# A helical minibinder against a haloacid dehalogenase superfamily protein

We begin with an 86-residue minibinder that lays its first and third helices across a haloacid dehalogenase superfamily protein from Eubacteriales.

Here is the starting design: MIEDRVELLRAADRIAVFFLRRVEKTDNEEVKERLLEEFEKEIDKVVEKFEEVLSKVEPSEDIEQLARLFYREIKRFRFRMRLAVS

And here is the target: MKGAIFDIDGTLLDSMSMWDHAGEWYLARLGIKAEPGLGRRLLPMSMEQAARYMREQYCLAQTEAEIVSGVEETVSRYYRDEVLPKAGVAEFLNQLEKHGFVMAAATSSSRKEVEAALSRCGLKAFFRHIFTCTEVGAGKDRPDIYYEALSCLGTEKTRTWVFEDALHAAVTAKHAGFAVAGVYDEASGMDQEALKKISDYYLKDFKDFPAFYRIASGAGE

Co-folded model of the target and the binder:
């Protein structure tokens, strides 16, 4: 029996770009057009610094606290109501299930947000369980979440694939002895080369299940 | 530089889980606000260390991209914490 453990943001969901757009989307809800490059300007700032900048730059009537809350709501609405799966995800998961894979999710995001997004995308039913770093008590700097998922799946570690877009998490999974499927995310930028290097397989997208399965079915030999 | 950034993000991940678990154990708004404040202080230390590393490297388009990756991940951790407190 083969196992697959999936990261969510930047792996199954095309959600990483929302961090570049949150301020812009908040302003748009107020009827305000953001300056070019606002996302890049806000990126190194704390939430309070970003709120102060936007308040001053766009002459907002809201307090800094109200702006922070408004940006948070904007991101939450996008995640809950709009975020889409990466290309080919639904069919890829269906093919894994047909080929005897058991699946779990391992996320550093909140349970509430992840469950809402996966349900809306029709993906939640593929997973035996969704594990969060908070509930497990360890971040992806440690293998604990992957071991919890492995125990739930009941598969052998060497026949269990971890799908990740984030280099630091992929390093953890690889060092723990899992097979690693690195996943392309546009937001990953220069990490893509390092991720390819450490991964046992690398997915540009989820459209070519047969290519993945050829590698994964041979790993048991 | 890539390895330094990865280790700093691993530290941020540990910080986030530590504080998120404690926020989940309380309904007291004053305690939650204190936990958020302490979280932000610890995250600021991680960011300061990254910026020290960044200051030792010749500016380039590649380095700028790596910095954006780092800041995006930090923003994810900050957002998670704020969502939990609110």
């Amino acid at each position: 029996m083969k196992g697959a453990i999936f990261d969510i943001d930047g792996t199954l969901l095309d959600s990483m770009s929302m961090w570049d757009h949150a301020g812009e989307w908040y302003l748009a809800r107020l009827g305000i057009k953001a300056e070019p490059g606002l996302g890049r300007r806000l990126l190194p700032m704390s939430m309070e610094q970003a709120a102060r900048y936007m308040r001053e730059q766009y002459c907002l009537a809201q307090t800094e606290a109200e702006i922070v809350s408004g940006v948070e709501e904007t991101v939450s609405r996008y995640y809950r109501d709009e975020v889409l799966p990466k290309a080919g995800v639904a069919e890829f998961l269906n093919q894994l299930e047909k080929h005897g894979f058991v699946m779990a999710a391992a996320t550093s995001s909140s349970r509430k947000e992840v469950e809402a997004a996966l349900s809306r995308c029709g993906l939640k039913a593929f997973f035996r369980h969704i594990f969060t770093c908070t509930e497990v008590g360890a971040g992806k700097d440690r293998p604990d979440i992957y071991y919890e998922a492995l125990s739930c799946l009941g598969t052998e570690k060497t026949r269990t694939w971890v799908f990740e877009d984030a280099l630091h998490a992929a390093v953890t999974a690889k060092h723990a002895g899992f097979a690693v499927a690195g996943v392309y995310d546009e937001a990953s930028g220069m990490d893509q080369e390092a991720l390819k290097k450490i991964s046992d397989y690398y997915l540009k997208d989820f459209k070519d299940f047969p290519a993945f399965y050829r590698i994964a079915s041979g790993a048991g030999e | 530089m890539i390895e330094d950034r990865v280790e700093l993000l691993r530290a941020a991940d540990r910080i986030a889980v530590f504080f998120l678990r404690r926020v989940e154990k309380t309904d007291n708004e004053e305690v939650k606000e204190r936990l958020l404040e302490e979280f932000e202080k610890e995250i600021d230390k991680v960011v300061e260390k990254f910026e020290e590393v960044l200051s030792k490297v010749e500016p380039s388009e590649d380095i700028e991209q790596l910095a954006r990756l780092f800041y995006r991940e930090i923003k994810r951790f900050r957002f998670r914490m704020r969502l939990a407190v609110s």

Helix 1 follows the target's loop from G137 to D141 and reaches H168. Helix 3 runs from the target's M190, past W19 and L43, to E48 and E113. Every structure and every effect on binding that we discuss comes from computation, not experiment. Each variant is made from, and compared with, the best design so far, which I call the working design.

## The charged faces of both helices

We start with R72M. The binder's R72 lies against target W19 and A187, hydrogen-bonds to the A187 backbone and forms a salt bridge with D20. The predicted verdict is unchanged binding. Methionine touches target M16 and A187, while binder R68 takes over the bridge to D20, which may compensate.

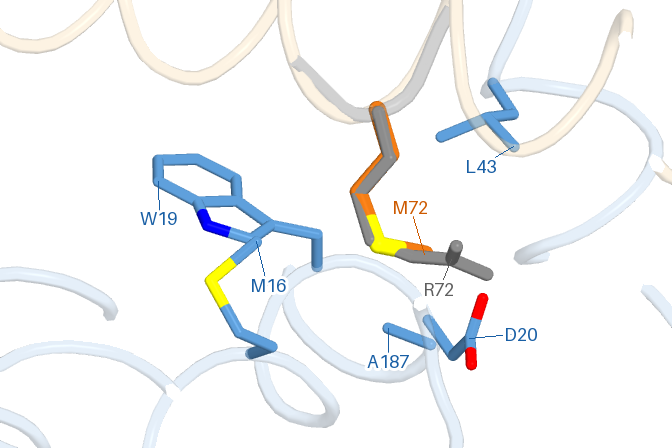
R72M is shown with the old side chain in gray, the new one in orange, and target M16, W19, D20, L43 and A187 in blue. These views use one predicted model apiece and draw its polar contacts as dashes; the description keeps to bonds found in a majority of the models.

Next is R10L/R14H. Binder R10 rests on target D141 and H168, hydrogen-bonding to their backbones and to T172, while R14 pairs with D141. Were the binder to take on both substitutions, we would expect no change in binding. Leucine still covers D141 and H168, and histidine hydrogen-bonds to D141, so the arginines appear replaceable.

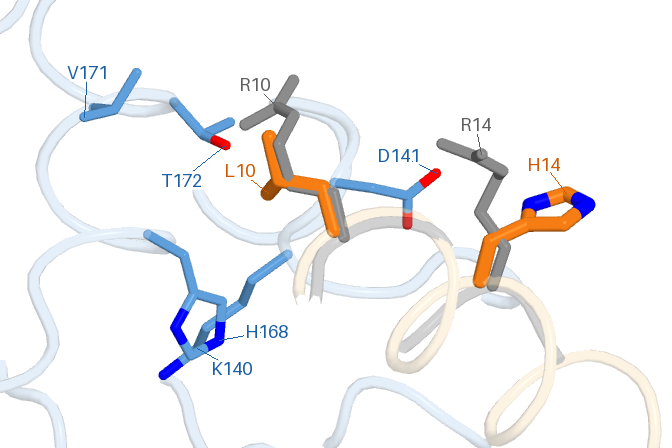
R10L/R14H is shown beside target D141, H168 and T172.

R76K alters a binder arginine that bridges to target D9, touches M16 and W19, and hydrogen-bonds to S108. The substitution is neutral for predicted binding. Lysine keeps only the bond to S108, and the contacts do not explain why the losses cost so little.

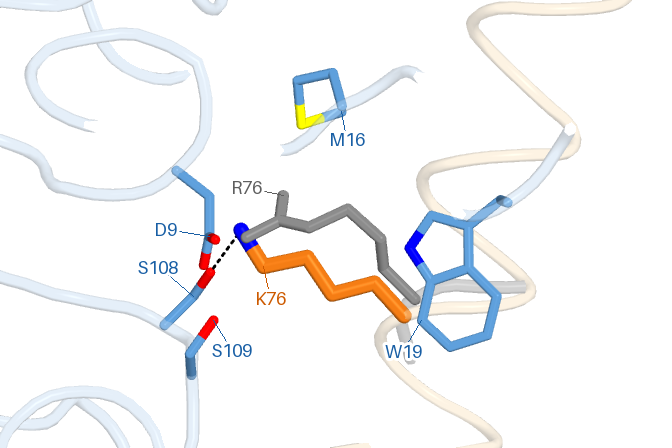
R76K is shown among target D9, M16, W19 and S108.

L83R replaces a binder leucine lying against target E113. The computed verdict is unchanged binding. Arginine bridges to E113 and hydrogen-bonds to target S76, but it also approaches the target's positive K112, which may offset those gains.

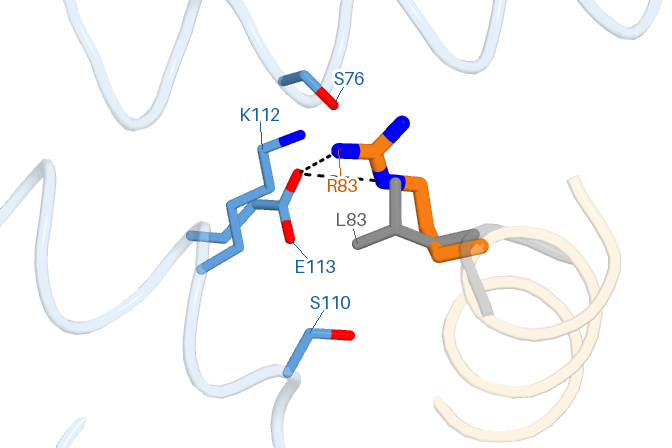
L83R is shown near target S76, K112 and E113.

Now take R10F/Q65D. Binder R10 has its hydrogen bonds to target D141, H168 and T172, and Q65 touches target M190. Were the binder to adopt this pair, the predicted result would be improved binding, so it becomes the working design. Phenylalanine lies against D141 and H168, and aspartate stays beside M190. An aromatic ring may suit this patch better than the earlier leucine, but neither substitution is tested alone.

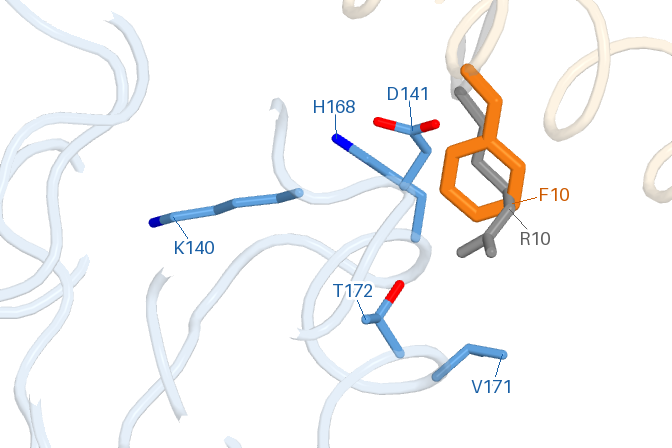
R10F is shown against target D141, H168, V171 and T172.

## Helix 1 and the loop beyond it

In D13K/R21Y, the binder gives up D13, which touches target G139 and hydrogen-bonds to the K140 backbone, close to the negative D141. It also gives up R21, which hydrogen-bonds to the backbones of target T134 and E135. The pair is strongly unfavorable for predicted binding, and we leave it behind. Lysine reaches target H168 but loses the backbone bond, and tyrosine merely touches T134. Those lost backbone bonds may matter, although we cannot separate the substitutions.

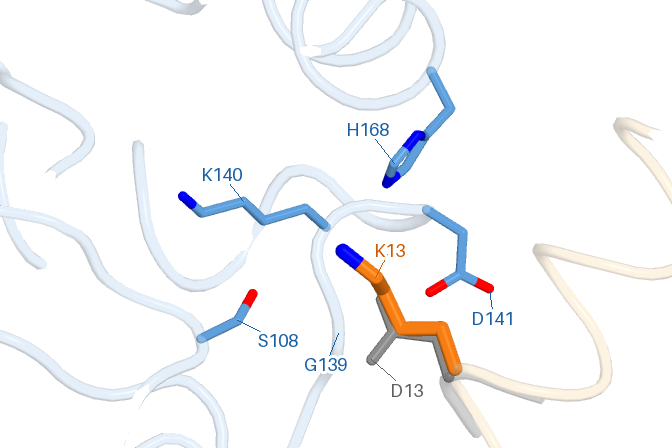
D13K is shown beside target G139, K140, D141 and H168.

N28S changes a binder loop residue with no lasting target contact. The modelled verdict is unchanged binding. Serine also stays clear of the target, which probably explains it.

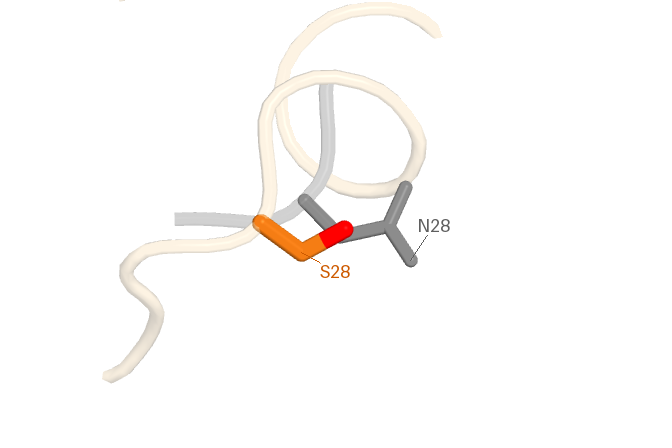
N28S is shown with no target residue close enough to draw.

R21K/L83R revisits the binder arginine at target T134 and E135, and the leucine at target E113. With both substitutions, we would expect no change in binding. Lysine touches target T134 and G137 without the backbone bonds, and this time R83 only grazes the target. R21's bonds therefore look dispensable, so the earlier large loss may reflect D13K or the bulky tyrosine.

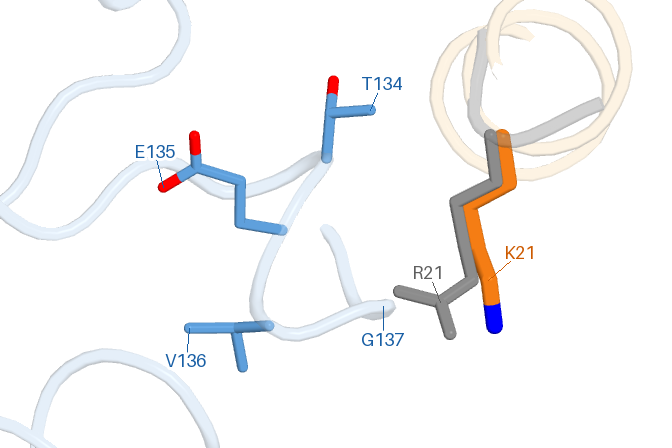
R21K is shown beside target T134, E135 and G137.

Consider R14E/E73N. Binder R14 forms a salt bridge with target D141, while E73, on helix 3, just brushes target M16 and H168. This pair is unfavorable for computed binding and is not kept. Asparagine makes the same faint contacts, but E14 now puts a negative charge beside D141, so repulsion is the likelier cause.

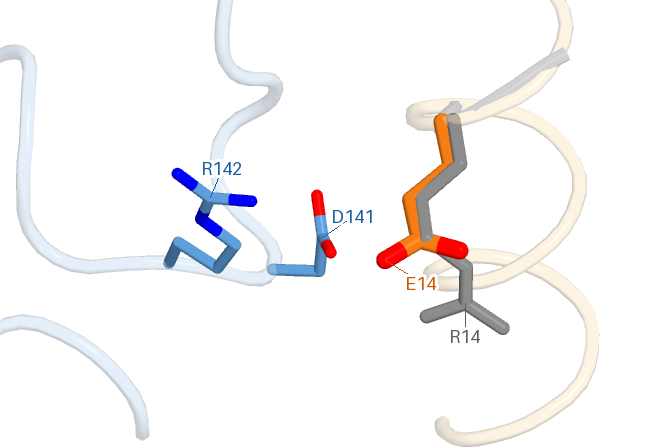
R14E is shown near target D141 and R142.

## Helix 3 between target R40 and M190

R68I removes a binder arginine that lies against target L43 and the similarly charged R40. The predicted verdict is unchanged binding. Isoleucine hardly reaches either residue, so relief from repulsion may balance lost packing.

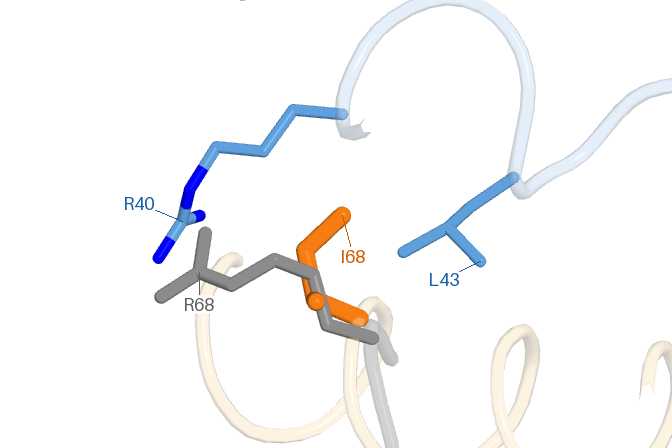
R68I is shown beside target R40 and L43.

R72P returns to the binder arginine that touches target M16, W19 and A187 and bridges to D20. Were the binder to take on proline, the model gives no change in binding. Proline touches only target L43, and a restored bridge from binder E64 to target R40 may help compensate. Since proline usually disrupts helices, I would treat this tolerance cautiously.

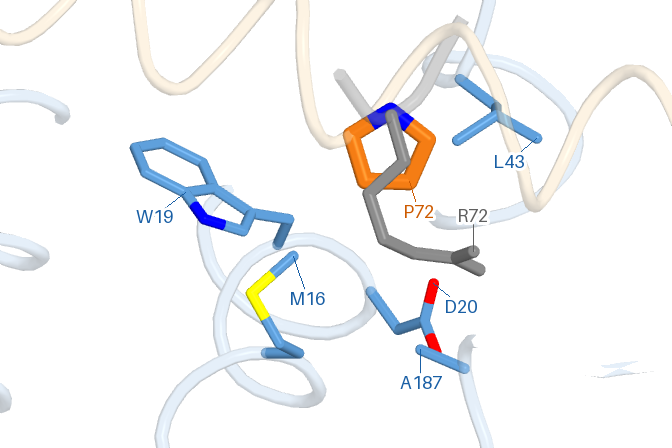
R72P is shown among target W19, D20, L43 and A187.

L69M changes a binder leucine that rests against target S188 and D191. It is neutral for predicted binding. Methionine keeps those neighbors and adds target G189, suggesting that more nonpolar contact with this polar stretch buys little.

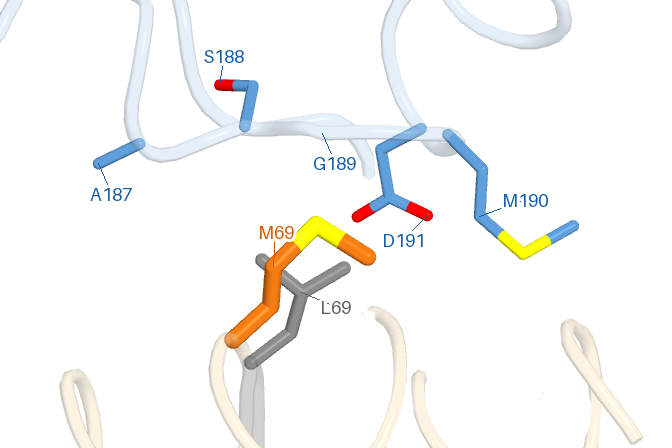
L69M is shown along target S188, G189 and D191.

D62N removes the charge from a binder residue touching target M190. The computed verdict is unchanged binding. Asparagine makes the same contact, so the charge seems unimportant.

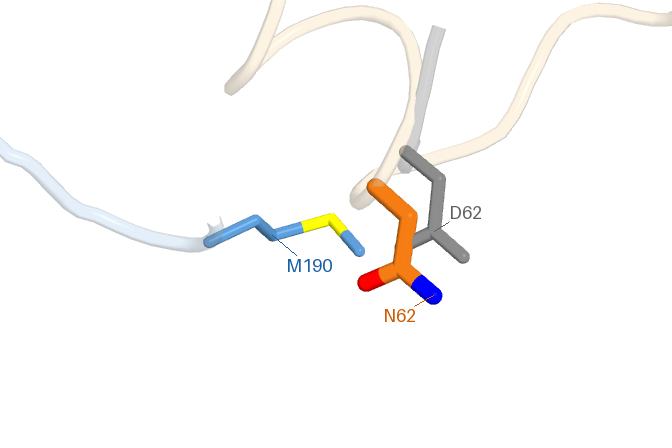
D62N is shown beside target M190.

L69S again replaces the binder leucine at target S188 and D191. Were the binder to take on serine, we would expect improved binding, and we carry it forward. Serine only skims the target, but binder V6, L9 and R72 gain contacts with target L167, H168 and L43, respectively. A small polar residue may let the helices settle in a way that leucine and methionine do not.

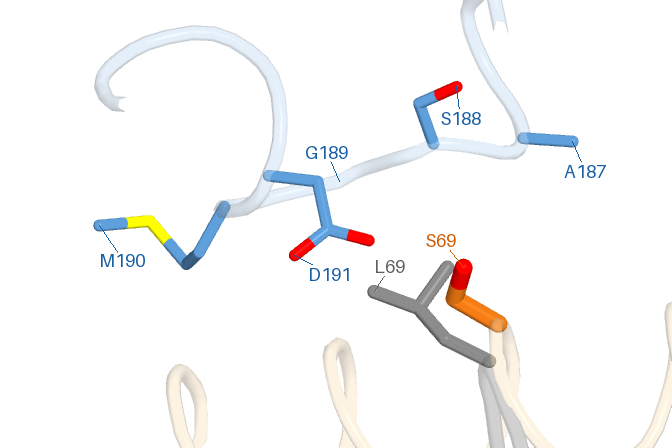
L69S is shown along target A187, S188 and D191.

## Around target A166 and the edges of the interface

E73K reverses the charge of a binder residue in faint contact with target M16, A166 and H168. It is favorable for predicted binding and joins the working design. Lysine settles against A166, while binder D13 gains contact with target K140 and D141. A positive charge may suit this generally acidic site, although the lysine forms no salt bridge.

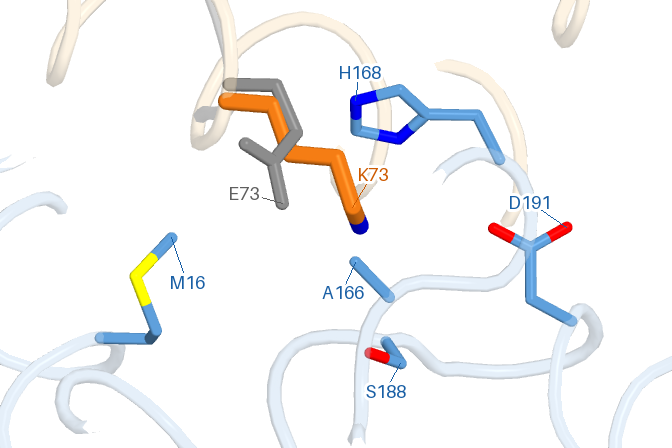
E73K is shown among target M16, A166, H168 and D191.

R68A shortens the binder side chain lying against target R40 and L43. The modelled verdict is unchanged binding, so arginine stays. Alanine still touches R40, and binder D65 trades its contacts with target M190 for a bridge to R40, perhaps an even exchange.

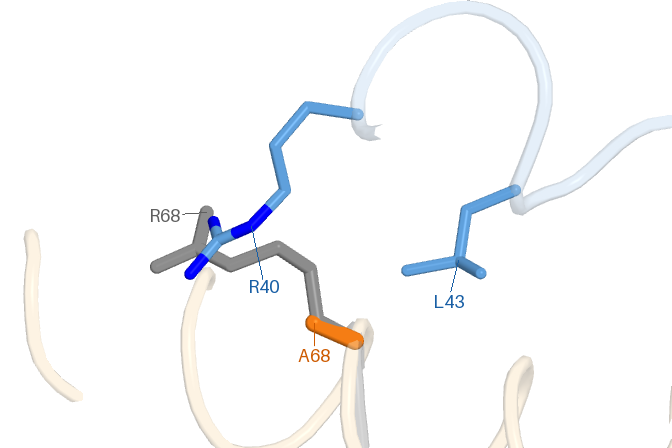
R68A is shown beside target R40 and L43.

R5Y/R21V changes both ends of helix 1, where R5 bridges to target D191 and R21 hydrogen-bonds to the backbones of target T134 and E135. Were the binder to take on both, the predicted result would be improved binding, and we keep them. Tyrosine lies against target L167 and D191, valine touches T134, and binder F10 and V17 now reach target V171 and G139, respectively. Closer packing may outweigh the lost polar bonds, but the credit belongs to the pair.

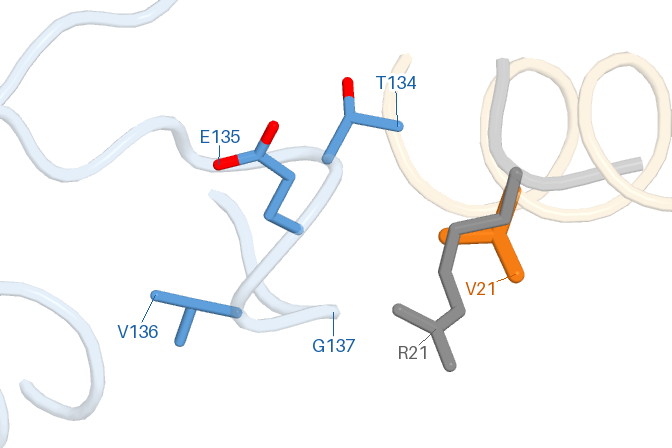
R21V is shown beside target T134, E135 and G137.

## The whole interface

The best design overall carries R5Y/R10F/R21V/Q65D/L69S/E73K. Its predicted binding is far better than the starting design's, and its interface is modelled with confidence.

Here is its sequence: MIEDYVELLFAADRIAVFFLVRVEKTDNEEVKERLLEEFEKEIDKVVEKFEEVLSKVEPSEDIEDLARSFYRKIKRFRFRMRLAVS

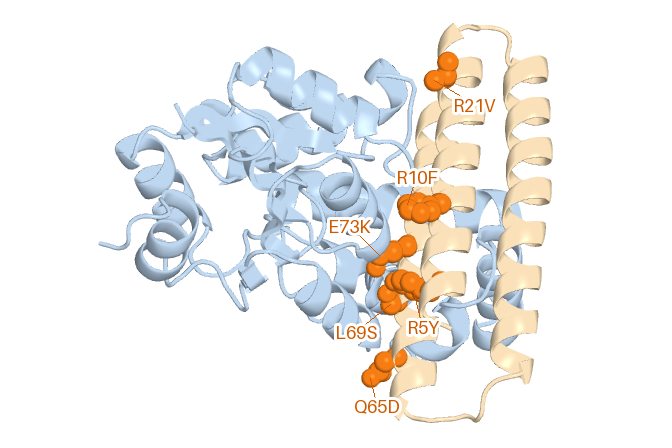
The final complex is shown with the target in pale blue, the binder in pale orange, and side chains that differ from the start as orange spheres.

So what does this target want? On helix 1, the predictions favor aromatic residues at binder positions 5 and 10, against target L167, H168 and V171, and a compact valine at 21, though each arrives as part of a pair. They also favor keeping D13 at the target's K140 backbone, and a positive or hydrogen-bonding residue at 14, facing target D141.

On helix 3, they favor a small polar residue at 69 and lysine at 73. Binder Y71, K75 and F79 cover the target surface around L43 and W19, and R82 pairs with target E48 and E72, although no variant tests those positions. Positions 62, 68, 72, 76 and 83 tolerate the substitutions tried without benefiting. What the predictions argue against is an acid facing target D141 from position 14, the D13K/R21Y combination, and nonpolar bulk at 69.